# Editing a minibinder against a cyanobacterial zinc-ribbon protein

An arginine on a target helix, held by two aspartates of the starting binder, was the most distinctive residue of the site. The target was a transposase zinc-ribbon domain-containing protein from Cyanophyceae, and the binder was a 90-residue minibinder. All structures and binding effects here were computed, and none is an experimental finding.

Target sequence: MFKTHEECLVYLEKIRWNGTPICPYCGSDKATMYKNEHRYRCNSCFTSYSVTVGTIFHQTHVDLRKWFQAILLLCKLNRDISVRKLAQEIHVNRATASLMVSRIRNTSPEQTEILMKIIEISEE

Starting binder: SLEELEDHDEEDLEDLKKELEKFRDKEELDEYDQETFLEWLQIFGLITKKEREKFKKRFAKASPKEVKEMFEEIIDEMTEKINKRIEELR

Modelled complex:
Amino acid sequence: MFKTHEECLVYLEKIRWNGTPICPYCGSDKATMYKNEHRYRCNSCFTSYSVTVGTIFHQTHVDLRKWFQAILLLCKLNRDISVRKLAQEIHVNRATASLMVSRIRNTSPEQTEILMKIIEISEE
Amino acid sequence: SLEELEDHDEEDLEDLKKELEKFRDKEELDEYDQETFLEWLQIFGLITKKEREKFKKRFAKASPKEVKEMFEEIIDEMTEKINKRIEELR
């Protein structure tokens, strides 16, 4: 399992971008990384972004380790887990857990691939 | 739905208010911020799926400044509804 939020970010960058960030707003593969932040500035449209933009992880301010745990619980280990029980297990408030459940259960085809890879790394 | 709002206790409703308030501090509210905001409102039953689609269309036609003003107004309205529900639980 990953030990820090940053390790989860690095993993997401690997599986989503495989070394070349792609701007979620314009599709450009040309970007400049902000020093020590895992954030990028698109060199074509000049918008700042991170690997979480355009994914189920966007704008929750939830540690990605908790997201990975939620995915494992909802998709594999306890598919019938309630929102209240999930909130307790991963130590988030119930409002946040509700949003996480909704996003995980309504995953687009593009996001499903990310979920499957997260589940796979947990099996290794 | 009204059932979804009624299934939330005072702590959940206070947490929702805090999440909505975070959007007031955002300098820019892009399309992903807009979707997350509406998602919060729909999950808690404050707006219907049909109303969510109407908000999406309004945001798409609005300038960034107008979107920010719309967020302020919607947050004020939803906070009032949430506070009324909290008082009913007490």
């Amino acid at each position: 399992m990953f030990k820090t939020h940053e390790e989860c970010l690095v993993y997401l960058e690997k599986i989503r971008w495989n070394g070349t960030p792609i701007c979620p707003y314009c599709g450009s593969d040309k970007a400049t990384m902000y020093k020590n932040e895992h954030r990028y500035r698109c060199n074509s449209c000049f918008t700042s972004y991170s690997v979480t933009v355009g994914t189920i992880f966007h704008q929750t301010h939830v540690d990605l380790r908790k997201w990975f745990q939620a995915i494992l619980l909802l998709c594999k280990l306890n598919r019938d887990i309630s929102v209240r029980k999930l909130a307790q297990e991963i130590h988030v408030n119930r409002a946040t857990a509700s949003l996480m459940v909704s996003r995980i259960r309504n995953t687009s085809p593009e996001q499903t691939e990310i979920l499957m890879k997260i589940i796979e790394i947990s099996e290794e | 739905s009204l059932e979804e709002l009624e299934d939330h206790d005072e702590e959940d409703l206070e947490d929702l208010k805090k999440e909505l308030e975070k959007f007031r501090d955002k300098e820019e509210l892009d399309e992903y911020d807009q979707e997350t905001f509406l998602e919060w409102l729909q999950i808690f039953g404050l707006i219907t799926k049909k109303e969510r689609e109407k908000f999406k269309k309004r945001f798409a036609k609005a300038s960034p400044k107008e979107v920010k003003e719309m967020f302020e107004e919607i947050i004020d309205e939803m906070t009032e509804k949430i506070n009324k529900r909290i008082e009913e639980l007490r």

That arginine, target Arg94, formed salt bridges with binder Asp9 and Asp12. From the binder's second helix, Trp40, Ile43 and Phe44 covered the target surface around Ala95 and Leu99, and Glu39 paired with target Arg103. Binder Tyr32 lay against target loop residues Tyr25, Val53, Gly54 and His58. Each candidate was made from the best design so far, called the template, and compared with it.

## Asp12→Lys, Phe23→Leu and Lys26→Asn

Together, Asp12→Lys, Phe23→Leu and Lys26→Asn greatly weakened predicted binding. The candidate could not be placed reliably. Lysine put a positive charge where Asp12 had paired with target Arg94, so repulsion was plausible, but the other two edits, both beside target Gln59, may also have mattered.

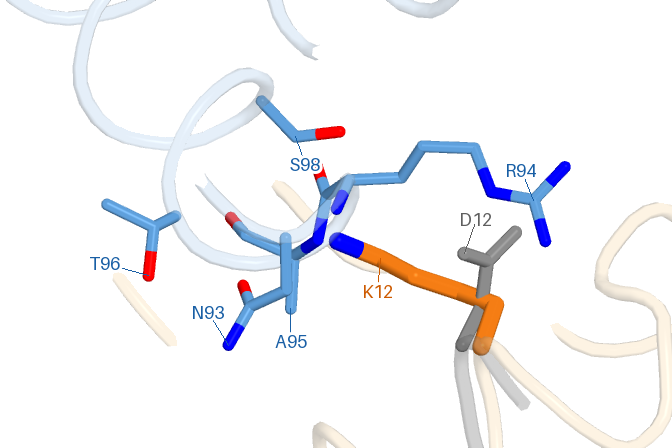
Asp12→Lys laid onto the template's pose, with the old side chain gray, the new one orange, and target residues including Asn93, Arg94 and Ala95 blue. Each close-up shows one of several predicted models, with close polar atoms joined by dashes; the text goes by what most predictions agree on, which may be fewer bonds.

## Lys26→Phe

Upon the Lys26→Phe edit, the complex was predicted to form less readily. This loop lysine had rested against target Gln59 and hydrogen-bonded to it. A phenyl ring probably suited that polar neighbor poorly, though no dependable structure emerged to show it.

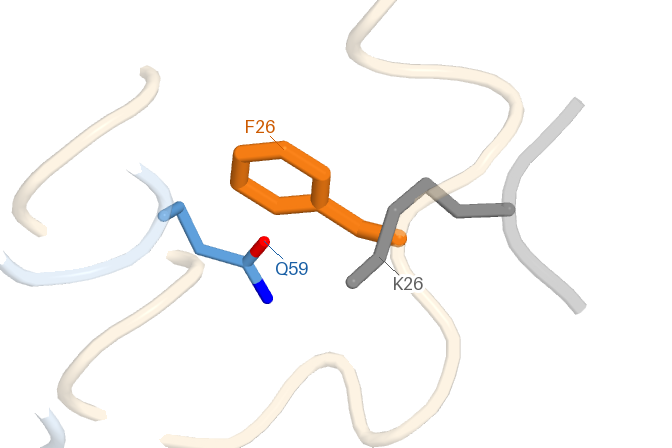
Lys26→Phe beside target Gln59.

## Asp12→Ser

What Asp12→Ser did to predicted binding was strengthen it. This first-helix position gave up its salt bridge but stayed against target Arg94. Binder Glu11 now also leaned on that arginine, binder Asp15 hydrogen-bonded to its backbone, and binder Phe44 reached target Ser98. The small, neutral serine may have let its neighbors settle closer. The candidate became the template.

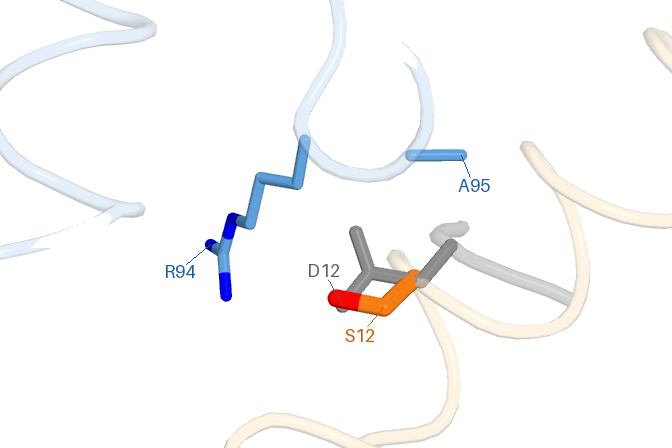
Asp12→Ser with target Arg94 and Ala95.

## Thr36→Asn

Given Thr36→Asn, the model expected diminished binding. In the second helix, asparagine kept threonine's hydrogen bond to target Arg103, and both it and binder Asp33 gained contact with target Gln59. These contacts did not explain the loss.

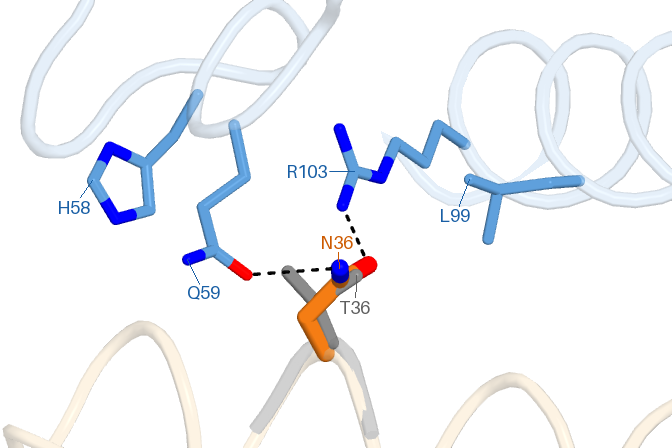
Thr36→Asn among target His58, Gln59, Leu99 and Arg103.

## Asp15→Gly and Asp30→Ser

Within the binding region, Asp15→Gly and Asp30→Ser were predicted to disfavor binding. Asp15 had lain against target Asn93 and bonded to the Arg94 backbone. Glycine only grazed target Asn93 and Ala95, and binder Glu19 lost its hydrogen bond to Asn93. Loop residue Asp30 had no stable contact in this template, and serine just brushed target His58. Glycine, which also tends to loosen helices, seemed the likelier cause but was not tested alone.

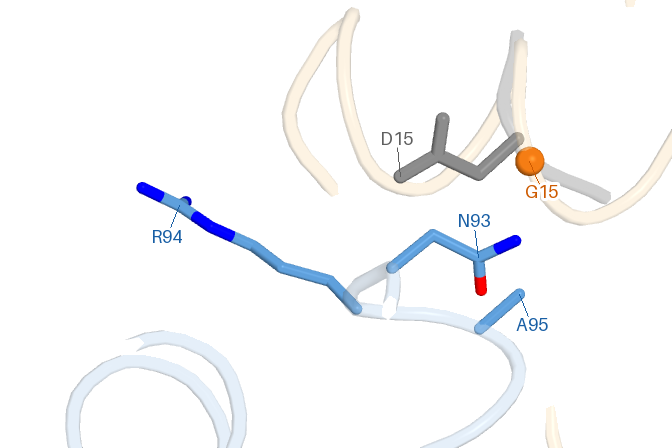
Asp15→Gly with target Asn93, Arg94 and Ala95.

## Asp15→Asn

Asp15→Asn weakened modelled binding. The amide still sat against target Asn93 but lacked the hydrogen bond to the Arg94 backbone. Since size hardly changed, the carboxylate, a stronger acceptor, was probably what this spot needed.

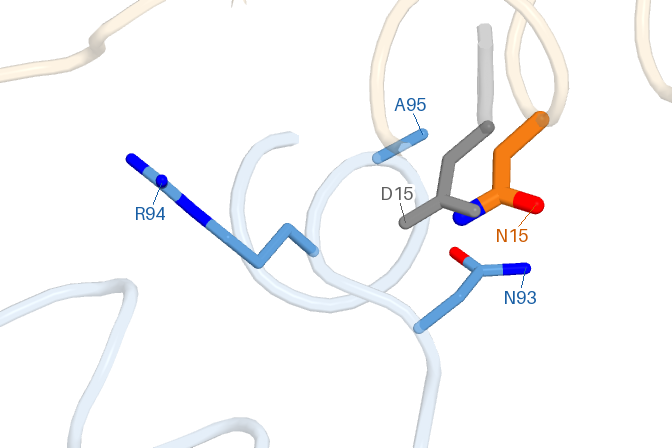
Asp15→Asn beside target Asn93, Arg94 and Ala95.

## Glu11→Asp, Glu19→Met and Glu39→Leu

With Glu11→Asp, Glu19→Met and Glu39→Leu, the modelled complex formed far less readily, and its arrangement was uncertain. Binder Glu11 and Glu39 had formed salt bridges with target Arg94 and Arg103, respectively, and Glu19 had hydrogen-bonded to target Asn93. Shortening one acid and removing two likely cost polar anchors on both binder helices.

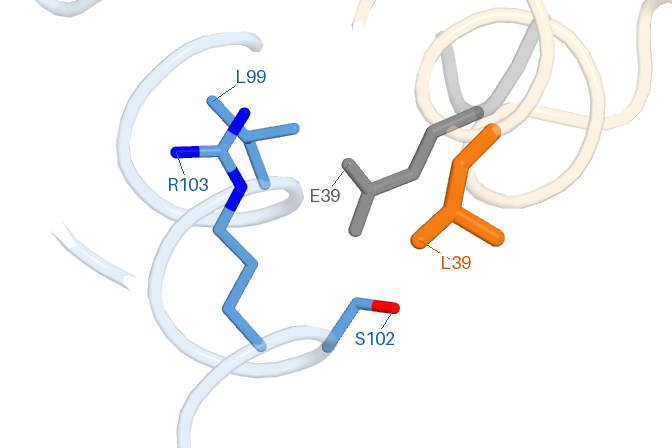
Glu39→Leu laid onto the template's pose, with target Leu99, Ser102 and Arg103.

## Lys26→Gln

The predicted effect of Lys26→Gln was to strengthen binding. In this template the lysine no longer held a lasting contact, whereas glutamine hydrogen-bonded to target Gln59, plausibly because amides can both donate and accept. Binder Tyr32 also gained packing and a backbone hydrogen bond at target Pro24. Gln26 joined Ser12 in the template.

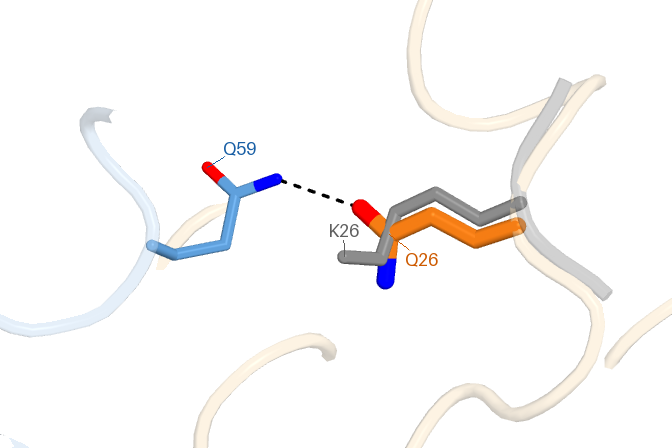
Lys26→Gln beside target Gln59.

## Asp33→Met

Given Asp33→Met, the model expected sharply diminished binding and found no convincing placement. Asp33, in the second helix, had hydrogen-bonded to target His58. This particular template may have depended on that bond, which methionine could hardly supply.

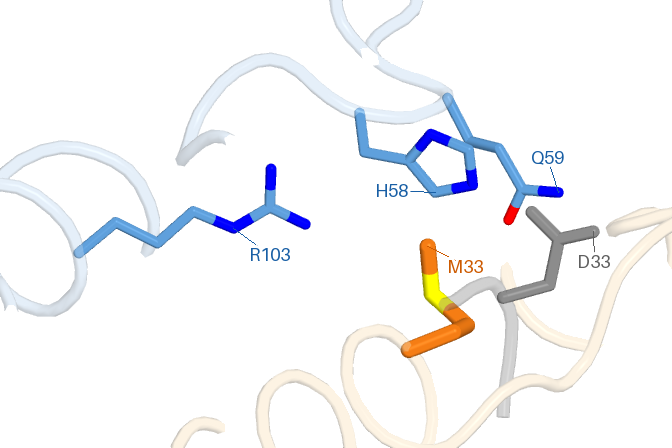
Asp33→Met with target His58, Gln59 and Arg103.

## Glu19→Lys, Asp30→Tyr and Phe44→Leu

At the interface, Glu19→Lys, Asp30→Tyr and Phe44→Leu strongly disfavored computed binding. In the template, Glu19 and Asp30 had hydrogen-bonded to target Asn93 and Tyr25, respectively, while Phe44 covered target Ala95 and Ser98. The charge reversal, added bulk and lost ring could not be separated, and no trustworthy structure resulted.

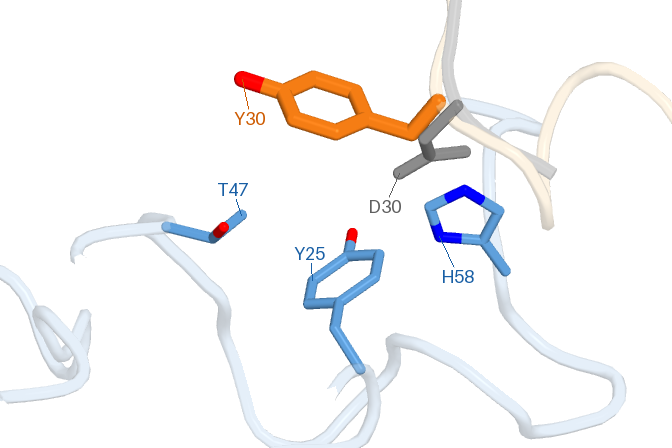
Asp30→Tyr laid onto the template's pose, with target Tyr25, Thr47 and His58.

## Asp15→Asn on the Gln26 template

Asp15→Asn greatly weakened predicted binding here, leaving no well-defined complex. The aspartate had contacted target Asn93 and Ala95 and bonded to the Arg94 backbone. Losses on two templates supported the inference that its carboxylate mattered.

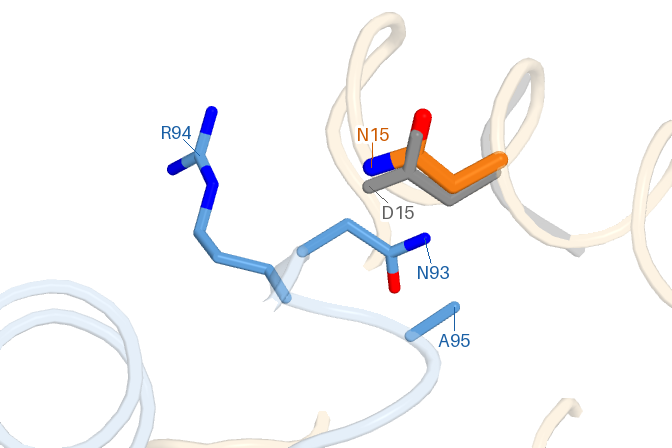
Asp15→Asn with target Asn93, Arg94 and Ala95.

## Phe23→Trp and Glu39→Arg

After Phe23→Trp and Glu39→Arg, the complex was expected to form far less readily, and its geometry was unresolved. Glu39 had lain on target Leu99 and paired with Arg103, which an arginine would likely repel. Tryptophan might also have crowded target Gln59, where Phe23 had rested.

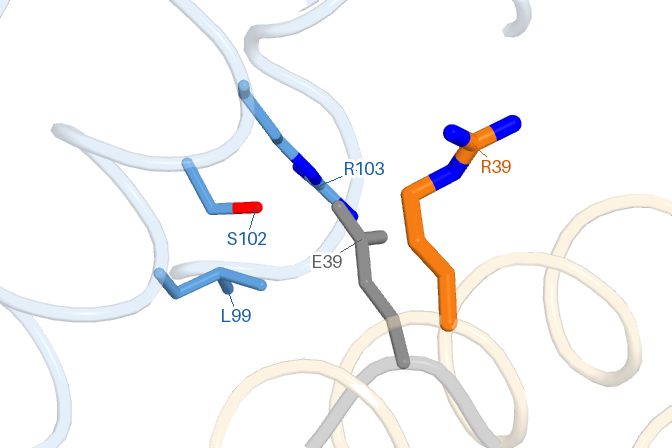
Glu39→Arg laid onto the template's pose, with target Leu99, Ser102 and Arg103.

## Leu5→Pro, Gln26→Glu and Asp33→Met

What Leu5→Pro, Gln26→Glu and Asp33→Met did together was strengthen predicted binding. Pro5 skimmed target Val83, where leucine had made no regular contact. Glu26 gave up the hydrogen bond to target Gln59 and lightly met target His61. Met33 traded the bond to target His58 for packing against Gln59.

Methionine alone had fared very poorly, so its effect depended on one or both companions. Perhaps the change at position 26 freed Gln59 to receive it. All three edits entered the template.

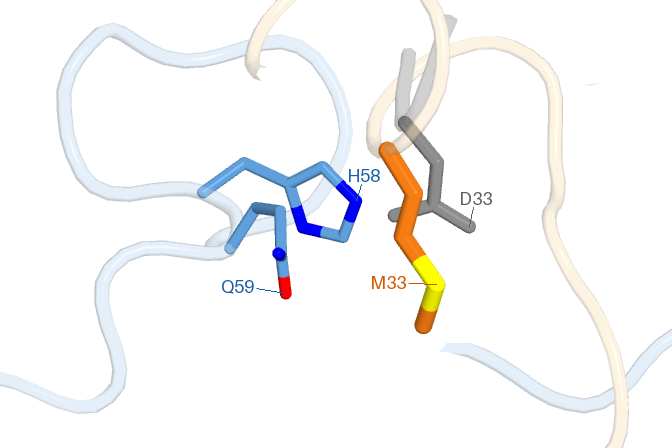
Asp33→Met beside target His58 and Gln59.

## His8→Phe

Given His8→Phe, the model expected essentially unaltered binding. Neither ring at this loop position engaged the target consistently, which probably explained the indifference. The template kept histidine.

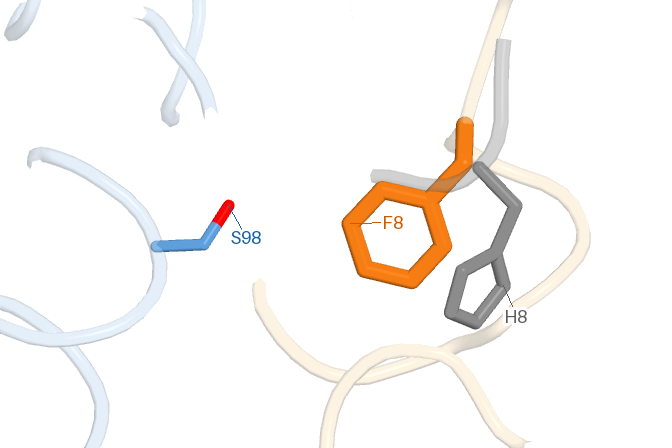
His8→Phe with target Ser98.

## Ser12→Asp, Glu26→Lys and Trp40→Met

Within the binding region, Ser12→Asp, Glu26→Lys and Trp40→Met were predicted to disfavor binding heavily, with no credible placement. Two edits restored starting residues at positions that made only faint contact. The third removed an indole that had covered target Ala95 and Leu99 and hydrogen-bonded to the Ala95 backbone. Losing the ring may have hurt, but Asp12 and Lys26 had each been bettered earlier too.

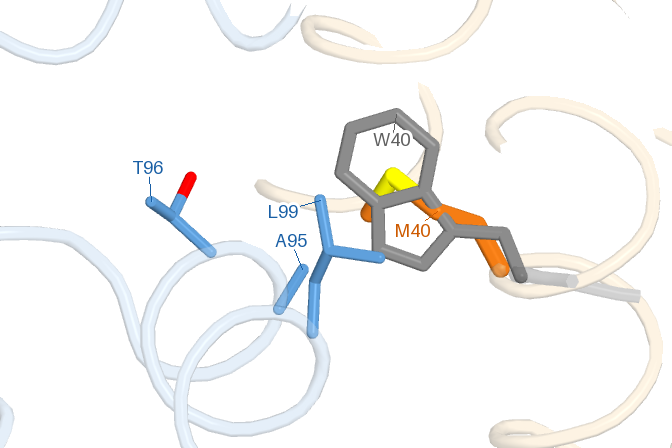
Trp40→Met with target Ala95, Thr96 and Leu99.

## Asp9→Glu, Phe23→Ser and Glu26→Tyr

Asp9→Glu, Phe23→Ser and Glu26→Tyr severely weakened computed binding. Asp9's salt bridges to target Arg84 and Arg94 vanished, as did the light contacts at the other two positions. The binder shifted and made some new contacts, but its Tyr32 left target Tyr25, Val53 and Gly54. Side-chain length may have mattered at position 9, although that edit was not isolated.

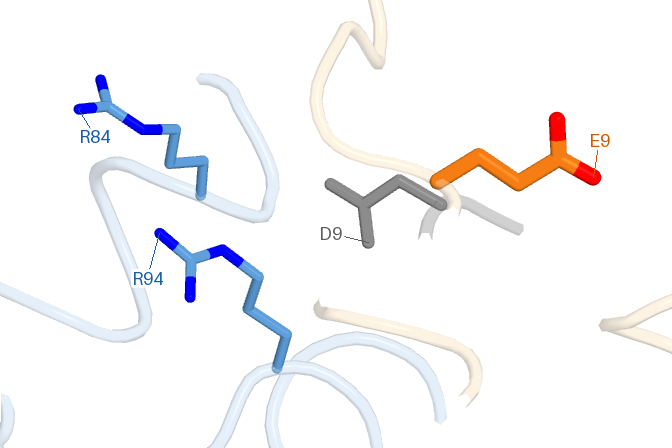
Asp9→Glu with target Arg84 and Arg94.

## Glu3→Phe and Trp40→Tyr

Upon the Glu3→Phe and Trp40→Tyr edits, the modelled complex formed more readily. Glu3 had lacked a stable partner, whereas phenylalanine nestled against target Val83, Ser98, Val101 and Ser102. Tyr40 still covered target Ala95 and Leu99 without tryptophan's hydrogen bond, and binder Tyr32 gained contact with target Gln59. Newly buried nonpolar surface was a plausible explanation, but the gain belonged to the pair, and both were kept.

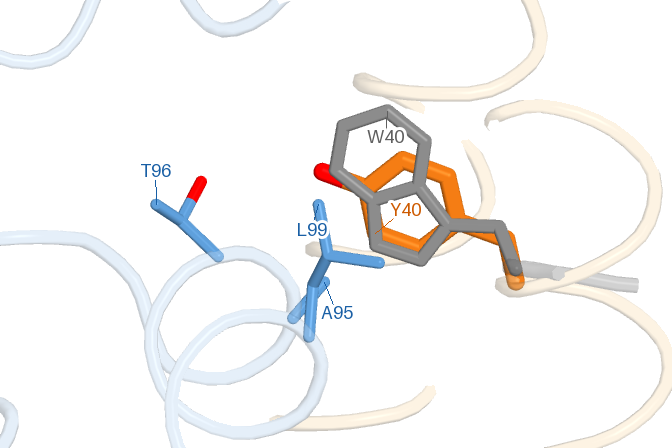
Trp40→Tyr with target Ala95, Thr96 and Leu99.

## The resulting design

This last candidate was the best overall, with a confidently modelled interface and far better predicted binding than the start. It carried Glu3→Phe, Leu5→Pro, Asp12→Ser, Lys26→Glu, Asp33→Met and Trp40→Tyr.

Final binder: SLFEPEDHDEESLEDLKKELEKFRDEEELDEYMQETFLEYLQIFGLITKKEREKFKKRFAKASPKEVKEMFEEIIDEMTEKINKRIEELR

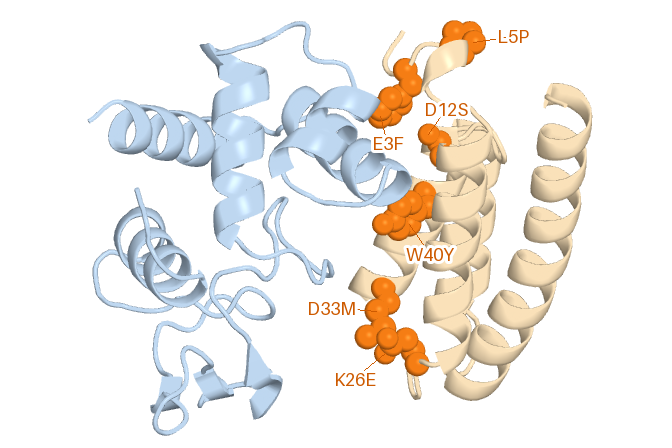
The whole final complex, with the target pale blue, the binder pale orange and side chains that differ from the start as orange spheres.

## What this target wanted

The predictions favored acids facing the target's arginines: binder Asp9 at Arg84 and Arg94, Glu11 at Arg94, and Glu39 at Arg103. Single edits gave the clearest support to aspartate at binder position 15, against the Arg94 backbone, and a small, neutral serine at 12. Binder Glu19 and Thr36 supplied hydrogen bonds to target Asn93 and Arg103.

They also favored aromatic or nonpolar cover over the target helix from Ala95 to Ser102, provided by binder Phe3, Tyr40, Ile43 and Phe44, with Tyr32 on the target's loops. Methionine at binder position 33 was favored only in the company of Pro5 and Glu26.

The binder edits to avoid, by these predictions, were asparagine at 15 or 36 and phenylalanine at 26. Combined edits also argued, less directly, against removing the acidic anchors, giving up the rings at 40 and 44, or placing positive charges opposite target Arg94 and Arg103.